The target is the ribonuclease P protein component from Acidobacteriaceae bacterium.

Target sequence: MVPLPPPHAKSRRVLRPPEFRQIYQTGIRMTSRYFTAFCLRESGSDPSRFGYTVPKAVGKAVERNRIRRRMKEAVRSRASSIPNDWAVVFNPRRSALDAPFEELCREVGRIFARCNAS

Starting minibinder sequence: MSEEELEEIKEVEFREFMGFVEELAKKKGVELTPSLLSKFRQIVRSGVGNLSEEEKEDFRNELYSIIEYFAQ

Computed backbone of the complex, before any changes:
Amino acid sequence: MVPLPPPHAKSRRVLRPPEFRQIYQTGIRMTSRYFTAFCLRESGSDPSRFGYTVPKAVGKAVERNRIRRRMKEAVRSRASSIPNDWAVVFNPRRSALDAPFEELCREVGRIFARCNAS
Amino acid sequence: MSEEELEEIKEVEFREFMGFVEELAKKKGVELTPSLLSKFRQIVRSGVGNLSEEEKEDFRNELYSIIEYFAQ
Repeated sequence: MVPLPPPHAKSRRVLRPPEFRQIYQTGIRMTSRYFTAFCLRESGSDPSRFGYTVPKAVGKAVERNRIRRRMKEAVRSRASSIPNDWAVVFNPRRSALDAPFEELCREVGRIFARCNAS
Repeated sequence: MSEEELEEIKEVEFREFMGFVEELAKKKGVELTPSLLSKFRQIVRSGVGNLSEEEKEDFRNELYSIIEYFAQ
């Protein structure tokens, strides 16, 4: 019996720019206090994949990198709660920079729960 | 606020943000095909509704980031 790979290995691939276009074009917009998420159910059986868009208007490069890292960590903490076959692009707001980390994780969990309920 | 007043505010906001989308797409060289325009209408329709000034700025930043992916 072949063991399953760890959930955080290559099963959490990074989305590429052409994939973001499709997710924005066909995905469902879901809103949180700290971010908007666009969620697309993919045909096929691939593990869920995640992308992050932090535009320059949100802040300076150091601040944008911090927001991106905080979002990635929050998503990692809740990745087991989303079903397979989802592609999700997160558009964080500046408020994600200083959000309590537990609140950021809770909001990600709420988005994933909506995916699970569909 | 009455439902009619909210609907009027939503319609004003809808026109405002659709104008923003169209102007930004033009500046970025993004062609708003019928299907892409329809998607932006859906996004804007879902995002409006008596927004505060902070919420409007957040929404503009969101729309900006989306349009940039179609400019690439």

All structures and effects on binding described here were computed, and none has been tested by experiment.

## Mutant 1: L24A

L24, in the binder's first helix, made no consistent contact with the target. Replacing it with alanine improved predicted affinity over the starting design.

A24 did not engage the target either, and two hydrogen bonds disappeared elsewhere, from binder S35 to target Q25 and from binder Y69 to target T53. The contacts therefore did not explain the gain. This mutant became the template, the design on which the next replacement was made and against which it was judged.

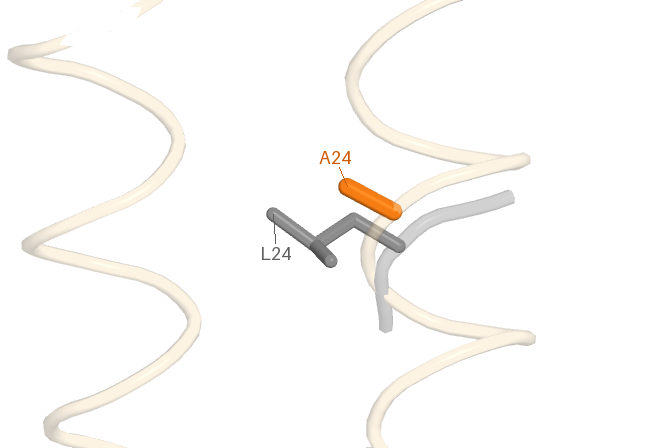
Close-up of L24A, with no target residue near enough to be drawn; in the close-ups, the old side chain is gray, the new one orange and target residues blue. In every panel, a dashed line is a polar contact in that particular model; the text follows the consensus of the predictions, so the two can differ.

## Mutant 2: E68S

E68, in the binder's third helix, only grazed target K56. With serine in its place, predicted affinity went up.

S68 had no lasting contact with the target. Binder Y69 regained its hydrogen bond to target T53, while binder F70 lost its packing against target Y24. Any benefit was probably indirect, perhaps a small adjustment in how the helix sat. E68S was carried forward.

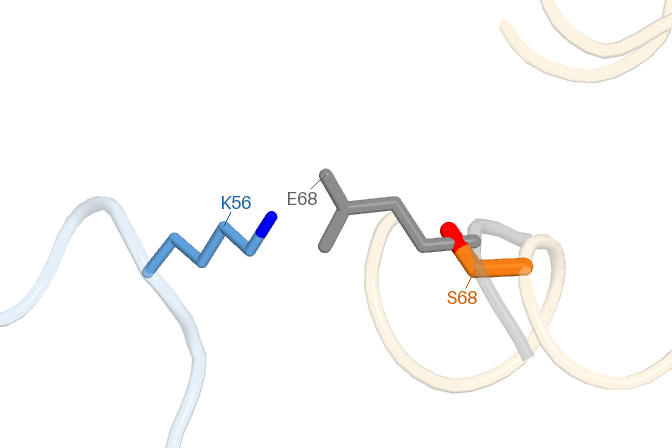
Close-up of E68S with target K56.

## Mutant 3: Y69I

Binder Y69, also in the third helix, lay against target P17, F20, Y24 and T53. It hydrogen-bonded to T53 and, through its backbone, to target R21. Applied to the template, Y69I was predicted to benefit binding.

I69 made neither hydrogen bond and nestled against target F20, R21 and Y24. Binder F70 recovered its contact with target Y24, and binder E62 came up against target N91. A compact hydrophobic side chain may have fitted this partly aromatic surface better than tyrosine, letting its neighbors settle in. The replacement joined the template.

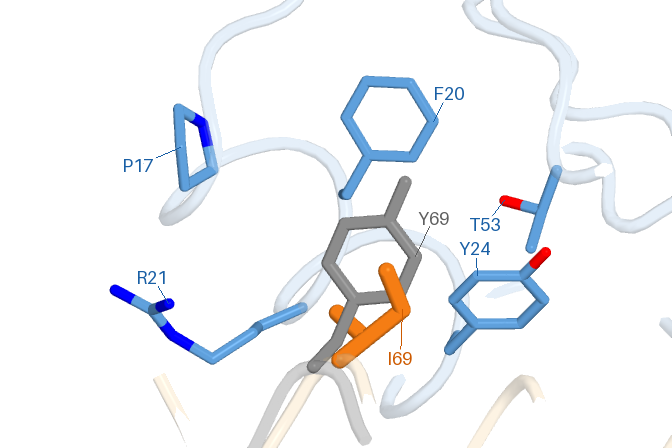
Close-up of Y69I with target P17, F20, R21, Y24 and T53.

## Mutant 4: L36Y

L36, in the binder's second helix, just brushed target Q25. The predicted effect of L36Y on binding, judged against the template, was about neutral.

The tyrosine rested against Q25, and the backbone of binder Q72 gained a hydrogen bond to target R21. Covering more of a flexible, polar glutamine probably offered little reward. The template kept L36.

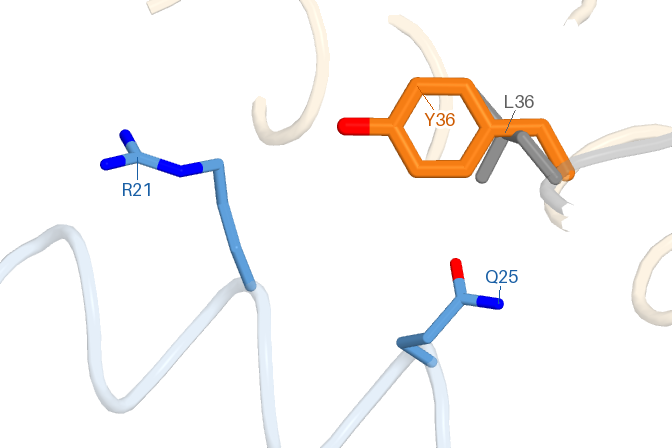
Close-up of L36Y with target R21 and Q25.

## Mutant 5: G47S

Binder G47, in the second helix, made only marginal contact with R29, on a strand of the target. In the prediction, G47S left the strength of the interaction essentially alone.

S47 hydrogen-bonded to R29, but the neighboring binder S46 stopped doing so. One serine had apparently taken over the other's job, which shows why a new bond must be weighed against what it displaces. G47S was not kept.

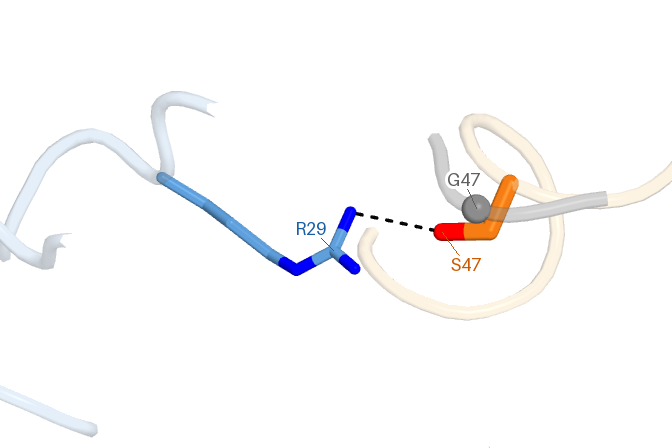
Close-up of G47S with target R29.

## Mutant 6: I66L

I66, in the binder's third helix, sat against two aromatic target residues, Y24 on a helix and F38 on a strand. The I66L variant was predicted to be a much weaker binder than the template.

Leucine still reached both rings. Binder E62 lost its contact with target N91, and the backbone of binder Q72 picked up a hydrogen bond to target R21. These small shifts hardly explained so large a drop. Leucine is as big as isoleucine but branches one carbon farther out, so the site may have demanded an exact shape. I66 stayed.

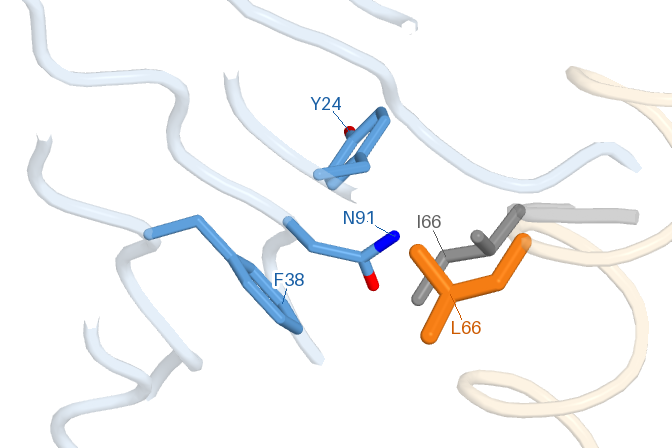
Close-up of I66L with target Y24, F38 and N91.

## Mutant 7: F70Y

Binder F70, near the end of the third helix, leaned on target R21 and Y24. With F70Y, predicted affinity fell far below that of the template.

Y70 stayed against R21 and formed hydrogen bonds to that residue's backbone and to target Q25, but it no longer contacted Y24. Satisfying the added hydroxyl may have drawn the ring out of a favorable nonpolar fit. Polar groups must also shed water to bind, so new hydrogen bonds need not bring a net gain. The template retained F70.

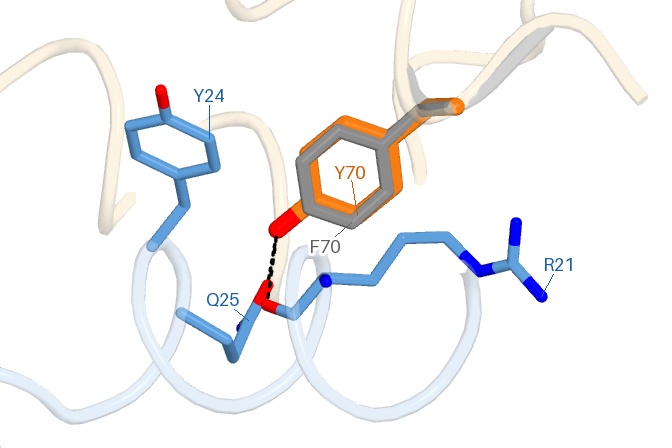
Close-up of F70Y with target R21, Y24 and Q25.

## Mutant 8: L36T

Binder L36, with its glancing contact to target Q25, was next replaced by threonine. The computed affinity stayed about level.

T36 of the binder hydrogen-bonded to Q25, while binder S35 traded its side-chain bond to Q25 for one from its backbone. Since leucine, tyrosine and threonine all fared similarly, position 36 seemed to contribute little. The template was unchanged.

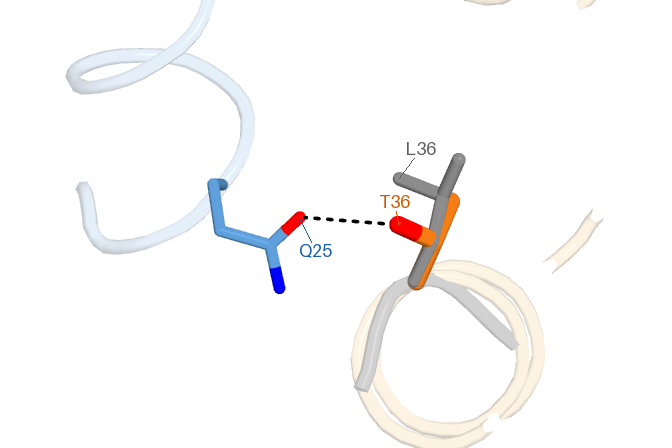
Close-up of L36T with target Q25.

## Mutant 9: I66K

Here lysine replaced binder I66, the residue lying against target Y24 and F38. This replacement was predicted to be severely detrimental to binding.

The mutant could not be placed reliably on the target, so its contacts could not be read. Lysine would bring a charge into an aromatic patch, close to the positively charged target R29, and it lacks the branching of isoleucine. Together with I66L, this suggested that the site needed both nonpolar character and a particular shape. I66K was discarded.

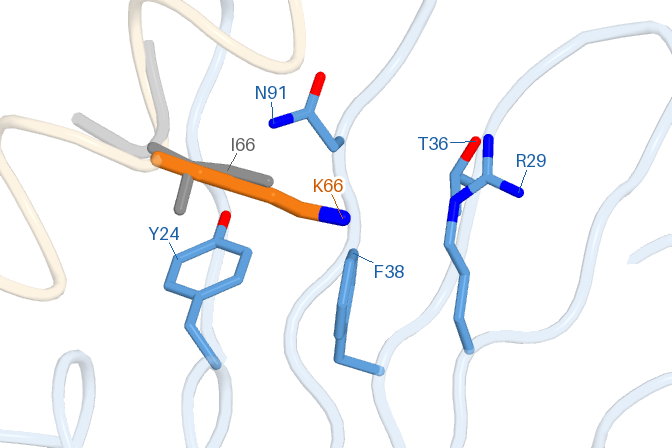
Close-up of I66K, laid onto the earlier design's pose, with target Y24, R29, T36, F38 and N91.

## Mutant 10: F70Q

Glutamine was substituted for binder F70, whose ring touched target R21 and Y24. The modeled effect on binding was a large reduction relative to the template.

Q70 lay against target R21 and Q25 and hydrogen-bonded to Q25, but missed Y24. Binder S65 lost contact with target P55, and the backbone of binder Q72 bonded to target R21. Both replacements at position 70 had thus given up Y24 and gained polar contacts, suggesting that a purely nonpolar ring suited this spot better. F70 remained.

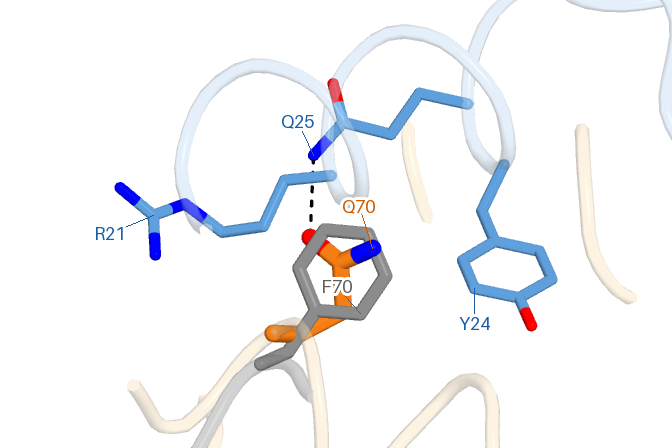
Close-up of F70Q with target R21, Y24 and Q25.

## Mutant 11: K39R

K39, in the binder's second helix, lay alongside target Q25 and hydrogen-bonded to the backbone of target G27, where a target helix gives way to a loop. K39R was predicted to strengthen the interaction.

R39 hydrogen-bonded to the backbone of target Y24, Q25 and G27, and rested against target Q25 and T26. The end of a helix exposes carbonyl oxygens that lack their usual partners. Arginine's broad, positively charged guanidinium group can serve several at once, which probably gave it the advantage over lysine's single amino group. This mutant became the template.

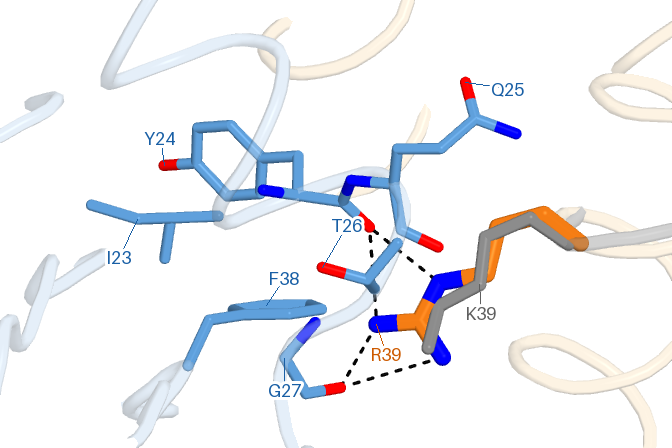
Close-up of K39R with target I23, Y24, Q25, T26, G27 and F38.

## Mutant 12: D58F

Binder D58, in the third helix, rested against target R93, with which it had formed a salt bridge in the starting design. The D58F variant was expected to bind far more weakly than the template.

Modeling gave no trustworthy arrangement of this complex. Phenylalanine removed a negative charge beside an arginine and added a bulky ring, so lost attraction, crowding or both could have been responsible. D58 was retained.

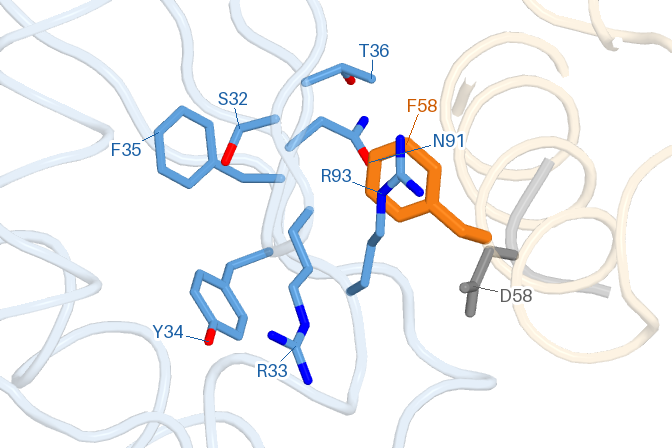
Close-up of D58F, laid onto the earlier design's pose, with target S32, R33, Y34, F35, T36, N91 and R93.

## Mutant 13: S46Y

S46, in the binder's second helix, hydrogen-bonded to target R29. With S46Y, predicted affinity remained close to that of the template.

The tyrosine found no stable partner on the target, while binder I43 gained a contact with R29. The serine's bond was apparently dispensable, perhaps because binder E62 also held R29 or because the I43 contact compensated. The template kept S46.

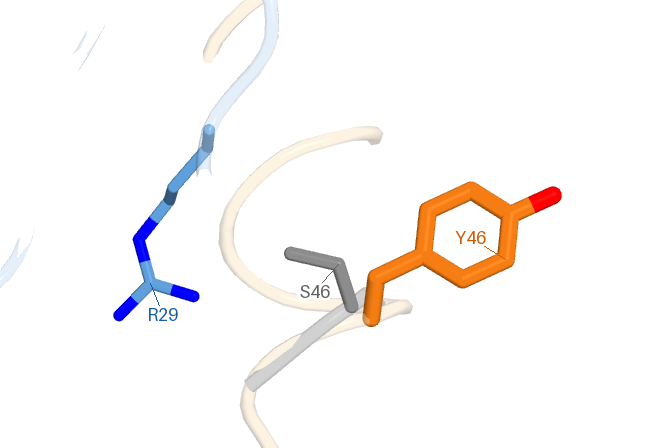
Close-up of S46Y with target R29.

## Mutant 14: E62Q

E62, in the binder's third helix, formed a salt bridge with target R29, hydrogen-bonded to target T36 and fitted against T36 and N91, all on target strands. With glutamine there, computed affinity dropped steeply.

Q62 preserved the packing and the bond to T36, but met R29 with a hydrogen bond in place of the salt bridge. Binder S35 also lost a hydrogen bond to target Q25. Glutamine has nearly the shape of glutamate, so the missing negative charge was the likeliest cause. E62 stayed in the template.

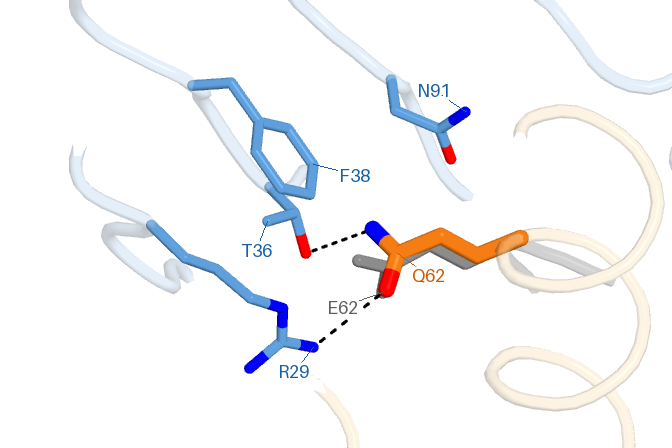
Close-up of E62Q with target R29, T36, F38 and N91.

## Mutant 15: S35Q

Binder S35, in the second helix, hydrogen-bonded to target Q25 through both its backbone and its side chain. S35Q was predicted to be roughly neutral for binding.

Q35 lost both bonds and only skimmed Q25. These bonds were probably worth little, as often happens where water can readily stand in for a partner. The replacement was not adopted.

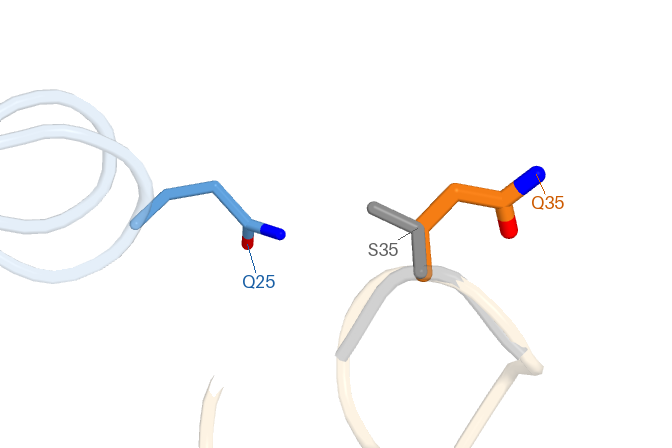
Close-up of S35Q with target Q25.

## Mutant 16: S35D

Aspartate then replaced binder S35, which had those same bonds to target Q25. Judged against the template, the modeled effect on binding was negligible.

D35 kept only the backbone bond. A longer side chain and a negatively charged one had now both been tolerated, supporting the inference that the serine hydroxyl was not essential. The template was left as it was.

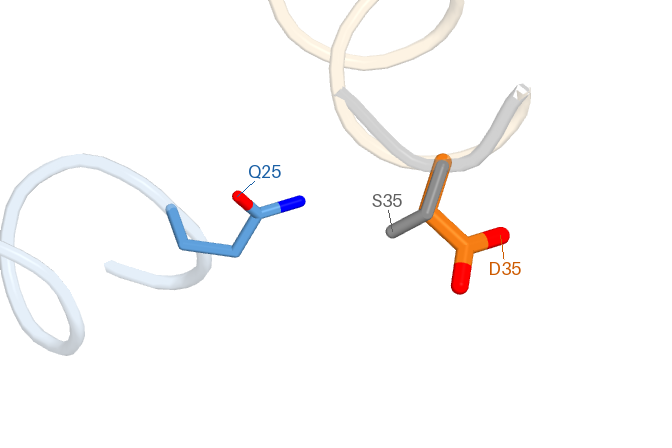
Close-up of S35D with target Q25.

## Mutant 17: R39Y

Binder R39 hydrogen-bonded to the backbone of target Y24, Q25 and G27 and lay against target Q25 and T26. R39Y was predicted to weaken the interaction greatly.

Y39 touched target Y24 and Q25 but kept only the bond to the Y24 backbone. Binder I43 shifted from target F38 to R29, and binder S35 and S46 lost hydrogen bonds to target Q25 and R29, respectively. A neutral hydroxyl probably could not cap the target helix as lysine or arginine had, and the rigid ring may have displaced the binder's second helix. R39 was kept.

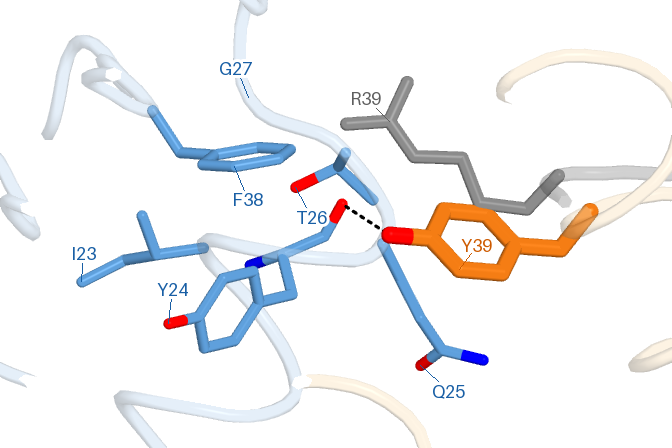
Close-up of R39Y with target I23, Y24, Q25, T26, G27 and F38.

## Mutant 18: I69R

Arginine replaced binder I69, which was lodged against target F20, R21 and Y24. The I69R variant was computed to be a far weaker binder than the template.

No dependable bound structure emerged. A long, positively charged side chain would suit the aromatic patch poorly and could be repelled by target R21. That reading was consistent with uncharged tyrosine being accommodated here and compact isoleucine being preferred. I69R was dropped.

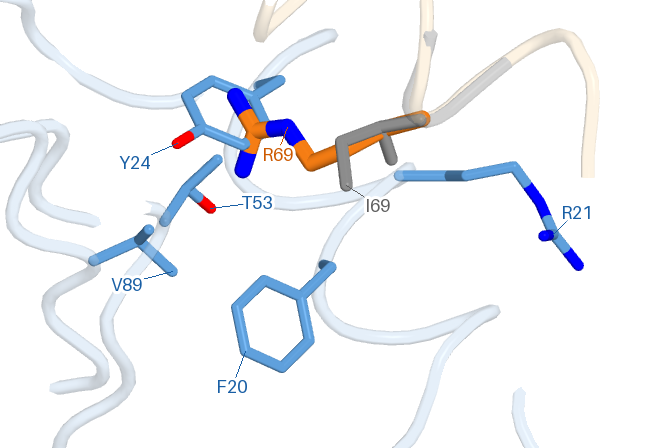
Close-up of I69R, laid onto the earlier design's pose, with target F20, R21, Y24, T53 and V89.

## The final design and what the target favored

The best design carried L24A+K39R+E68S+Y69I. It was predicted to bind far better than the starting design, and its interface was modeled with confidence.

Final sequence: MSEEELEEIKEVEFREFMGFVEEAAKKKGVELTPSLLSRFRQIVRSGVGNLSEEEKEDFRNELYSIISIFAQ

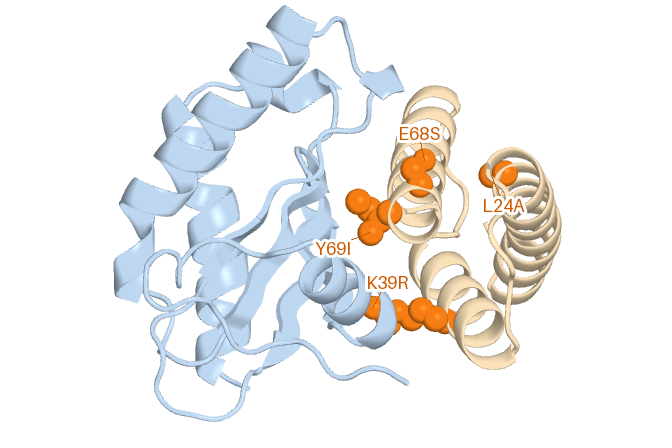
The whole final complex, with the target in pale blue, the binder in pale orange and side chains that differ from the start as orange spheres.

The predictions favored a closely fitted hydrophobic face on the binder's third helix: isoleucine at 66 against target Y24 and F38, isoleucine at 69 against target F20, R21 and Y24, and phenylalanine at 70 against target R21, Y24 and Q25. Around that face, they favored arginine at binder position 39 for the target backbone at Y24, Q25 and G27, negatively charged glutamate at 62 for target R29, and aspartate over a bulky ring at 58 beside target R93.

Binder I43 on target F38, N61 on target A57, and S65 on target P55 and N91 also contributed contacts, but were never varied. Binder positions 35, 36, 46 and 47 tolerated the replacements tried without a predicted gain, while alanine at 24 and serine at 68 were favored for reasons the contacts left unclear.

The predictions argued against positive charge at binder positions 66 and 69, even a subtle change of shape at 66, polar groups at 70, tyrosine at 39, and loss of the charge at 62. In these models, close nonpolar fit and well-placed charges appeared to matter more than extra hydrogen bonds to the side chain of target Q25.